Side-chain replacements in a minibinder for cytokinin riboside 5'-monophosphate phosphoribohydrolase

Target sequence: MVVTSVCVYCGSRMGANAAYSTAARDLGTALAAAGLRLVYGAGDVGLMGTVARAAQAAGGQTFGVIPQHLVKHEVGKADLTTYVVTETMHERKKVMLYNSDAVVLLPGGMGSLDELFEAITWRQLGLHDKPIVILNTDGYWDPLRGLMDHVVDQGFADATHVRSLIWADTPEQALSALAG

Starting binder sequence: MKRRFVKKISLDDIEEFRRLGYIPVPDPDKEVTRYRVQIKQPDNEIIYYLLIIKDGIVYLYDLGRKKLQ

This is the structural model for those sequences.
């Protein structure tokens, strides 16, 4: 499969470490430079806004999806190439994934984890085969790695499904993993 | 904005949606799924669409256009 659109899950906040916004900015720039369309949550706040503005500044195509009830809180970024307003969060997640060829996870909170685990679960069930890259900036996702290992160790998931997740430390490594 | 019916597209028509750059997805919990879509053209014109999905058919409506400066 040729990757042309990349779904990015990331926080609606900046987080505590300047490295998170640096990674978001570098990822957005790198996606645009590689001719890859950014697909994301359409917010103009936090790391979401950071990755989108970087992609736009580098001339990239941007595709955003946001449910009506979050437009105010996440400040819907309507100047994107494509801006889709859904009625529910479930529709948002489905539209984002169906319009992407790969997933990259930046630092984020519970909404990012919700999106990630839905993508993982659907891949595990054979509903898609898209690569999922965890961009582990400054070790932010180390606790997630530990949790995933624990789930396998305790017999609730196959090691093959967890091993198929791709771990990267930098945006460059993340994009190299998608060149496939 | 006044909606103007453009056409209906089968959800199975994957080529049509790839050409649009947007693949709509029905919400299985609803009989009718609705998406509002804005598409920015190369000339900075924004086209506003409403997509209504029912029974495997996408009904495409043009809601109007706006030129960005």
């Amino acid at each position: 499969m040729v990757v042309t659109s990349v779904c990015v899950y990331c926080g609606s906040r900046m987080g505590a470490n300047a490295a998170y916004s640096t990674a978001a900015r570098d990822l957005g720039t790198a996606l645009a430079a590689a001719g890859l369309r950014l697909v994301y949550g359409a917010g103009d706040v936090g790391l979401m806004g950071t990755v989108a503005r970087a992609a736009q500044a580098a001339g990239g195509q941007t595709f955003g999806v946001i449910p009506q009830h979050l437009v105010k809180h996440e400040v819907g970024k309507a100047d994107l190439t494509t801006y889709v307003v859904t009625e529910t969060m479930h529709e948002r997640k489905k539209v984002m994934l169906y319009n992407s060829d790969a997933v990259v996870l930046l630092p984020g909170g519970m909404g990012s984890l919700d999106e990630l685990f839905e993508a993982i679960t659907w891949r595990q069930l054979g509903l898609h085969d898209k690569p999922i890259v965890i961009l582990n900036t400054d070790g932010y996702w180390d606790p997630l790695r530990g949790l995933m290992d624990h789930v396998v160790d305790q017999g609730f998931a196959d090691a093959t499904h967890v091993r198929s997740l791709i771990w990267a430390d930098t945006p460059e490594q993340a994009l190299s993993a998608l060149a496939g | 904005m006044k909606r103007r019916f453009v056409k209906k597209i089968s959800l199975d028509d994957i080529e049509e949606f790839r050409r649009l750059g947007y693949i709509p997805v029905p919400d299985p919990d609803k009989e009718v799924t609705r998406y509002r879509v804005q598409i920015k053209q190369p000339d900075n014109e924004i086209i506003y669409y409403l997509l209504i999905i029912k029974d495997g058919i996408v009904y495409l409506y043009d809601l109007g256009r706006k030129k960005l400066q």

All structures and outcomes here are predictions from a model, and none has been checked by experiment.

1. Q: How does I23L+R36Y compare with the starting binder, the first template? A: The two are about level by the score, so the template stays. Binder loop position 23 hydrogen-bonds to target N99 through its backbone, which leucine does as well as isoleucine. In the binder's second strand, Y36 gives up arginine's hydrogen bond to target Q68 and its packing on V85, but keeps the backbone pairing with V85. Binder Y35 gains contact with target V84, perhaps offsetting the losses.

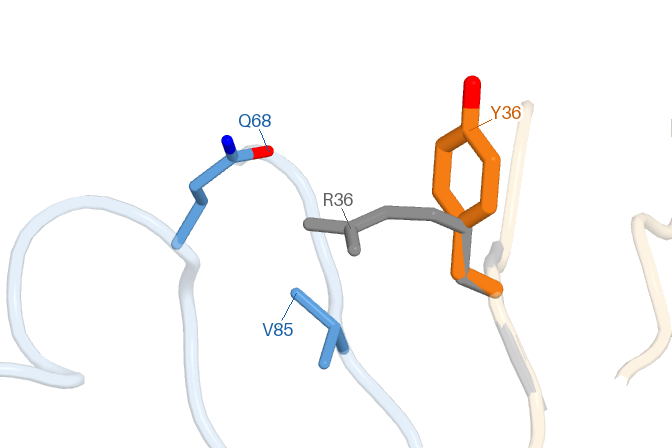
R36Y beside target Q68 and V85, with the old side chain gray, the new one orange and target residues blue, as in every close-up. The close-ups each come from a single predicted structure, whose polar contacts are dashed; the text goes by what most predictions agree on, which may be fewer bonds.

2. Q: What comes of Y35L+Q38L, both in the second strand? A: This candidate is inferior by the score. Binder Y35 spans target T86, E91 and V95, whereas the smaller leucine reaches only T86. L38 still pairs with and rests against target Y83, but cannot make glutamine's hydrogen bond to the A78 backbone. Binder V25 picks up target V95, yet the reduced coverage at 35 remains a plausible cost.

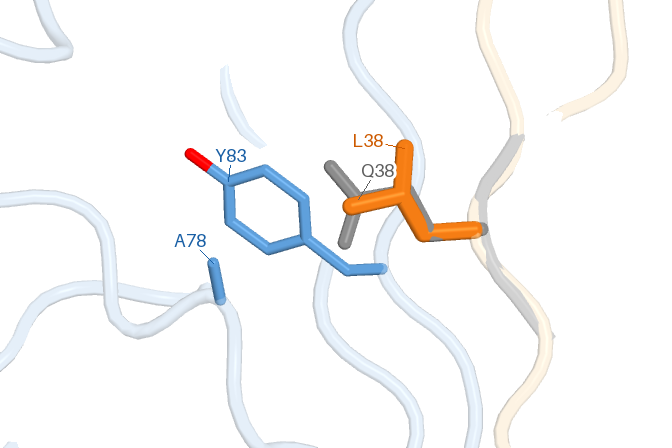
Q38L with target A78 and Y83.

3. Q: How does the binder respond to G21D+V37S? A: By the score it is greatly inferior. In the template, binder loop residue G21 makes a backbone hydrogen bond to target R37, and the binder's V37 lies against target V84. The candidate cannot be placed reliably on the target, so its contacts are unknown. Losing glycine's backbone freedom or making a hydrophobic strand position polar could each contribute.

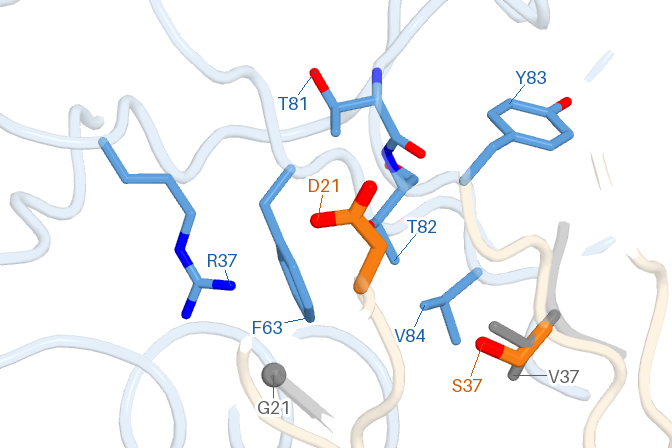
G21D+V37S laid onto the earlier design's pose, with target R37, F63 and V84 among the residues drawn.

4. Q: What about R34A+K40N, in the same strand? A: The result is far inferior by the score. Binder position 34 only grazes the target before and after. K40 lies along target T81 and hydrogen-bonds to the D79 backbone. The shorter N40 bonds instead to the backbones of A78 and L80, keeping the backbone pairing with T81 but losing the packing. Lysine's long chain may matter here, though R34A could share the blame.

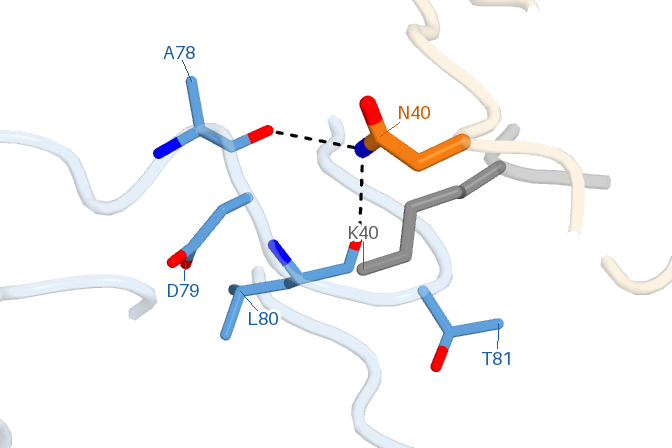
K40N with target A78, D79, L80 and T81.

5. Q: Where does P26W+Y35H stand? A: It roughly ties the template by the score and is not adopted. Binder loop position 26 merely brushes target K94 with either side chain. H35 loses target V95, but its ring still lies on T86 and E91 and adds a hydrogen bond to E91. Binder R34 engages target E87, while G21 loses its bond to target R37. Gains and losses seem to balance.

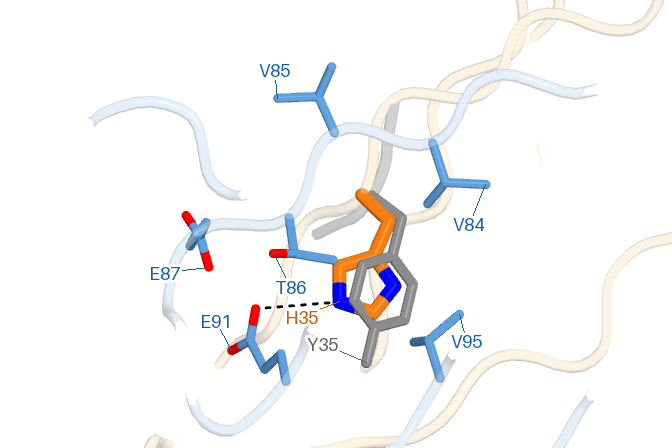
Y35H with target V84, V85, T86, E87, E91 and V95.

6. Q: What is the effect of P26A+Q38N? A: The candidate is superior by the score and becomes the template. Binder A26 has no consistent contact with the target, where proline skimmed K94. N38 keeps the backbone pairing and packing with target Y83 but drops the hydrogen bond to A78. Contacts are only lost, so they do not explain the gain, and neither replacement can be credited alone.

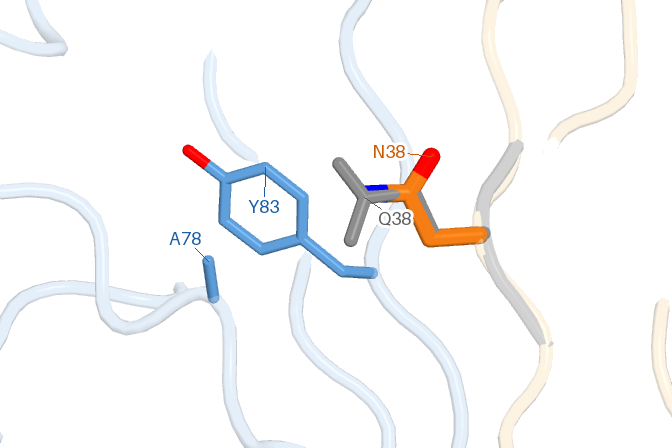
Q38N with target A78 and Y83.

7. Q: How does D27Y+V37F fare? A: The score marks it as inferior. Binder loop residue D27 sits against target E91, acid beside acid. Y27 instead contacts target Y98 and makes a backbone hydrogen bond to K94, while F37 stays on V84. Binder I14 and R18 also reach target Y98, but Y22 leaves the hydrophobic patch of target F63, V84 and V95. This rearrangement may cost more than removing the like-charge pair gains.

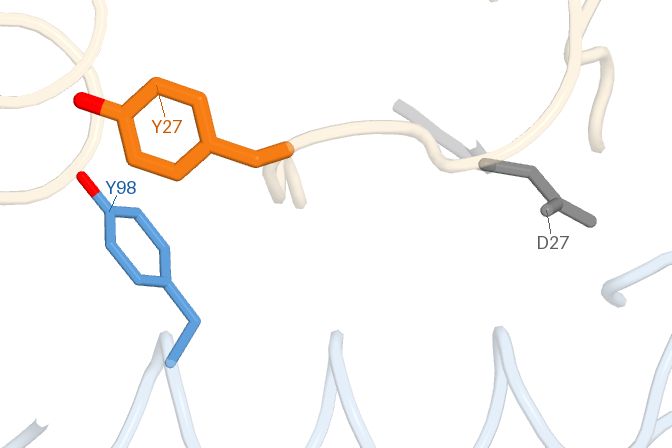
D27Y near target Y98, with the old binder laid onto the new pose.

8. Q: What happens with G21V+N38K? A: It proves much inferior by the score. Binder V21 settles on target F63, and the backbone bond to target R37 passes from position 21 to L20. Binder Y22 moves off F63, V84 and V95 toward target Y98 and N99. K38 reaches the target's A78 backbone but stops packing on Y83. A branched residue in place of glycine may reshape the loop, although the lysine's part cannot be separated.

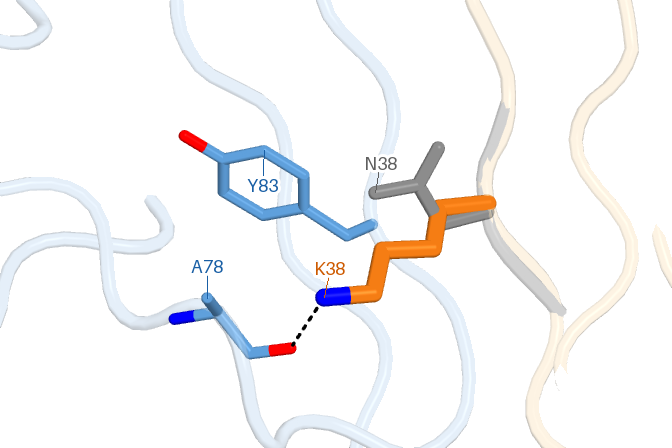
N38K with target A78 and Y83.

9. Q: How is Y35W+K40E judged? A: It is inferior by the score, and by a wide margin. Binder W35 covers target V84, T86 and V95 but loses E91, while Y22 is no longer on V84 or V95, possibly crowded by the larger ring. E40 retains its contacts with target T81 but loses the bond to the D79 backbone. Glutamate cannot donate that bond as lysine does, and it brings negative charge near an aspartate.

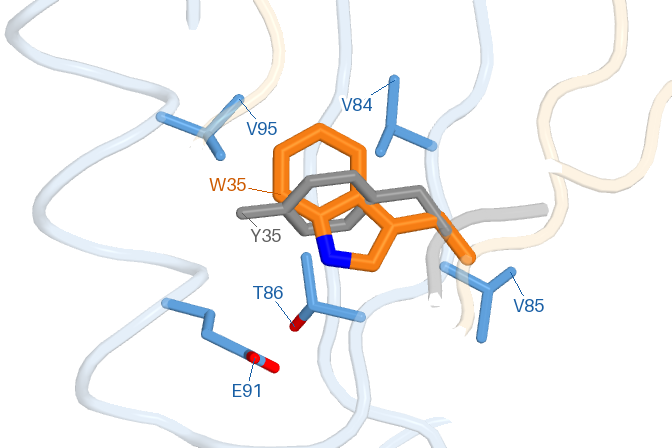
Y35W with target V84, V85, T86, E91 and V95.

10. Q: What do the loop replacements I23S+K30Y do? A: They give a candidate far inferior by the score. Binder S23 preserves the contacts with target Y98 and N99, though with less hydrophobic surface. K30 forms salt bridges to target E87 and E91, whereas the uncharged Y30 only grazes T88. Binder Y22 also loses target V95. The missing charge pairing is the most visible cost.

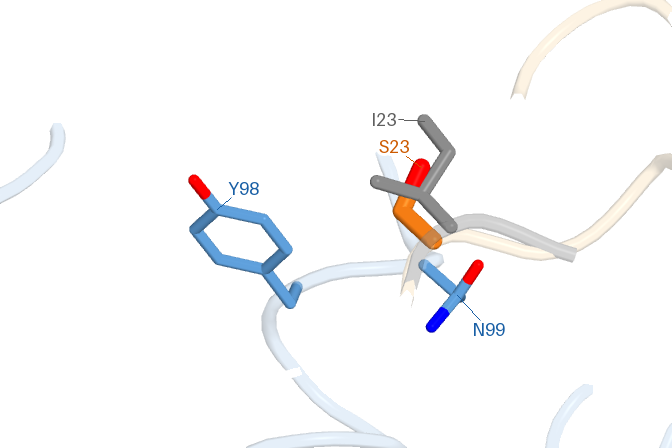
I23S with target Y98 and N99.

11. Q: How does I23M+V37I compare? A: The score shows little difference, and the template is retained. Binder M23 lies on target Y98 and keeps the backbone bond to N99, and I37 rests on V84 as valine does. Both positions appear to accept a similar hydrophobic side chain.

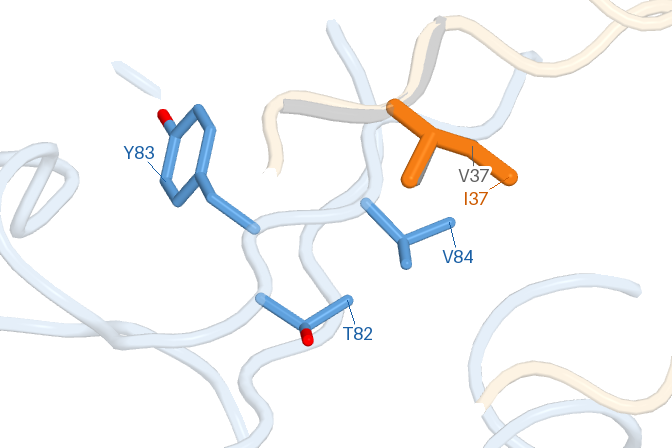
V37I with target T82, Y83 and V84.

12. Q: What follows from P24L+R36V? A: A greatly inferior candidate, by the score. Binder loop residue P24 skims target Y98, and L24 makes no lasting contact. V36 keeps the backbone pairing with target V85 but loses the packing. Binder Y22 slips off target V84 and V95, despite new contacts from R34 to target E87 and L68 to D79. Y36 loses the same packing in candidate 1 without a net penalty, so a loop loosened by losing proline is a reasonable suspect.

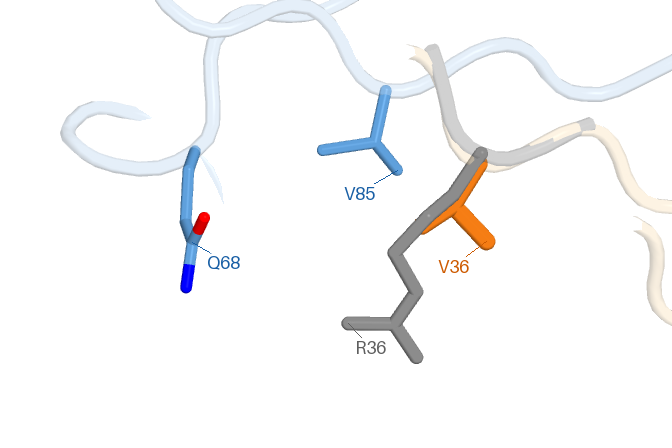
R36V with target Q68 and V85.

13. Q: How does Y35K+V37I perform? A: By the score, it is far inferior to the template. Binder K35 forms a salt bridge to target E91 but gives up the ring's packing on V84, T86, E91 and V95. I37 now hardly meets V84, binder D27 shifts from target E91 toward E87, and V25 takes over target V95 from Y22. Since V37I is tolerated in candidate 11, Y35K is the likelier cause: a charge pair seems a poor substitute for the ring.

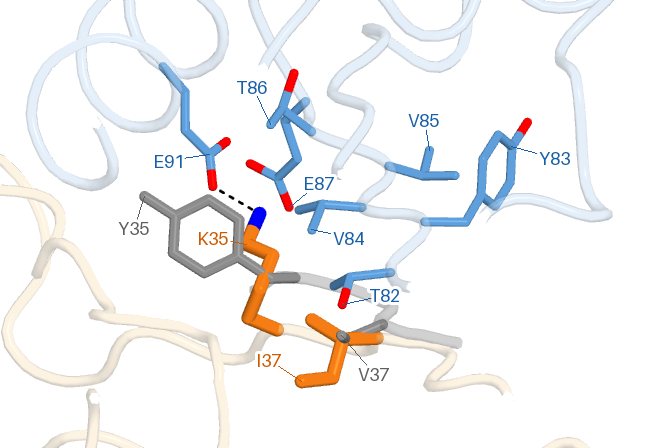
Y35K+V37I with the target stretch from T82 to E87, and E91.

14. Q: What is the outcome of D27A+R34F? A: The score finds it very much inferior. In the template, binder D27 lies against target E91, and R34 lightly touches V85 and E87. The candidate has no dependable modelled position, so no new contacts can be read. It removes an unfavorable-looking acid, but also a positive charge near the target's glutamates, and the two effects cannot be told apart.

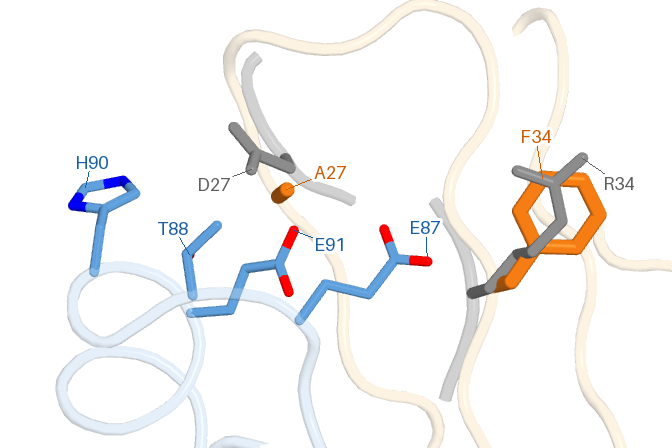
D27A+R34F laid onto the earlier design's pose, with target E87, T88, H90 and E91.

15. Q: What results from Y22I+I23L, adjacent in the binder loop? A: This pair is superior by the score and is carried forward as the template. I22 holds target F63 and V84, leaving V95 to binder V25. L23 keeps the contacts with target Y98 and N99. A compact aliphatic side chain may fit the hydrophobic patch more neatly than tyrosine. I23L brings no net gain in candidate 1, which points toward Y22I without isolating it.

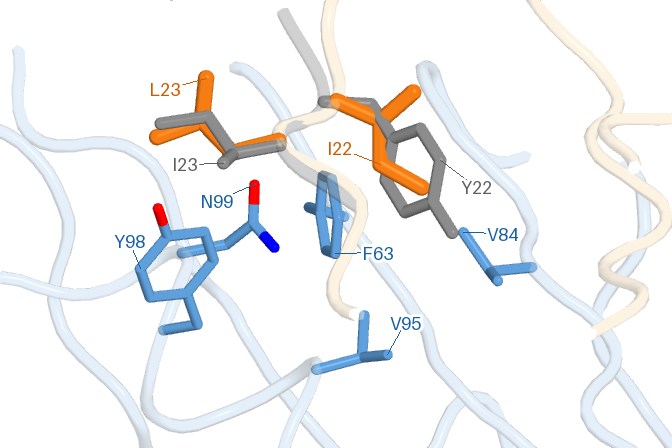
Y22I+I23L with target F63, V84, V95, Y98 and N99.

16. Q: Where does P24G+I46M land? A: It comes out inferior by the score. Binder G24 brushes target Y98 just as proline does. In the third strand, M46 adds a faint contact with target L80 to the existing one with A78. These small changes do not account for the result, though glycine may leave the loop too flexible.

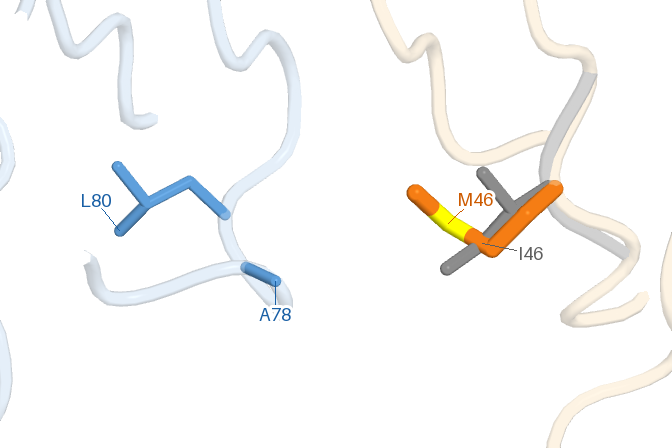
I46M with target A78 and L80.

17. Q: What does K30E+I39E yield? A: A candidate that the score rates far inferior. Binder E30 loses both salt bridges and keeps no regular target contact, as expected for an acid near target E87 and E91. In the second strand, E39 packs and hydrogen-bonds with target T82, where isoleucine only grazed T81. Binder V25 loses target V95. Charge reversal at 30 probably outweighs the new contacts, although I39E may itself be harmful.

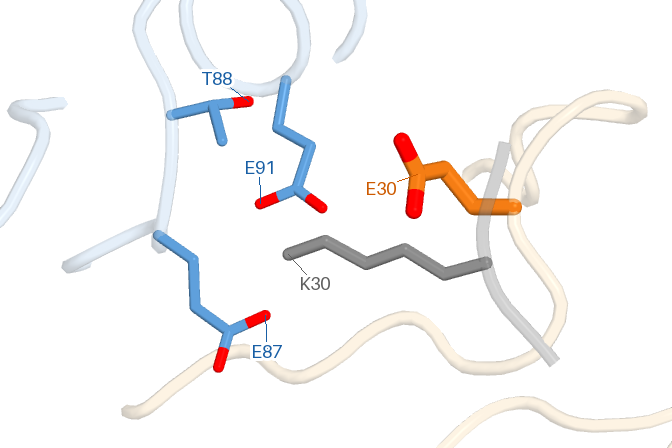
K30E with target E87, T88 and E91.

The best design is candidate 15, which carries Y22I+I23L+P26A+Q38N. It is far superior to the starting binder by the score, and its interface is predicted with confidence.

Final binder sequence: MKRRFVKKISLDDIEEFRRLGILPVADPDKEVTRYRVNIKQPDNEIIYYLLIIKDGIVYLYDLGRKKLQ

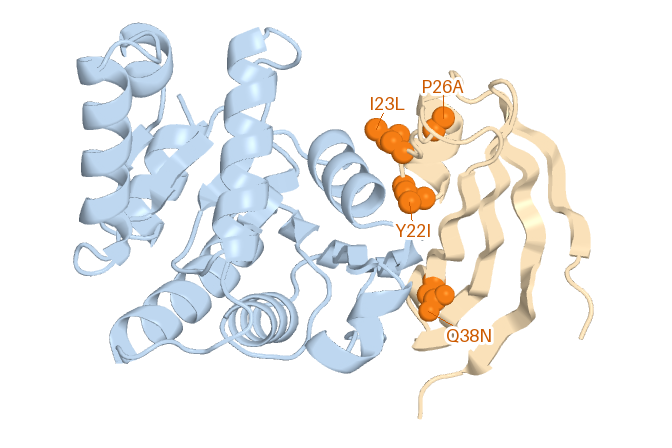
The whole final complex, with the target pale blue, the binder pale orange and the side chains that differ from the start as orange spheres.

What the predictions favor against this target is a binder strand paired along the target's own, with backbone hydrogen bonds from binder 36, 38 and 40 to target V85, Y83 and T81. On that strand they favor a tyrosine or histidine ring at 35 over target T86 and E91, valine or isoleucine at 37 against V84, asparagine at 38 on Y83, and lysine at 40 reaching the D79 backbone. Position 36 accepts arginine or tyrosine.

In the loop, they favor hydrophobic side chains: isoleucine at 22 on target F63 and V84, leucine or a similar residue at 23 on Y98, and valine at 25 on K94 and V95. Lysine at 30 supplies the positive charge that suits target E87 and E91.

Because replacements come in pairs, the cautions are inferences. The predictions discourage removing the charge at 30 or 40, putting leucine, lysine or tryptophan at 35, and replacing binder G21, P24 or R34. Even D27, despite its acidic neighbor on the target, is best left in place on this evidence. Extra contacts do not appear worth having when they come with displacement of the loop from the target's hydrophobic patch.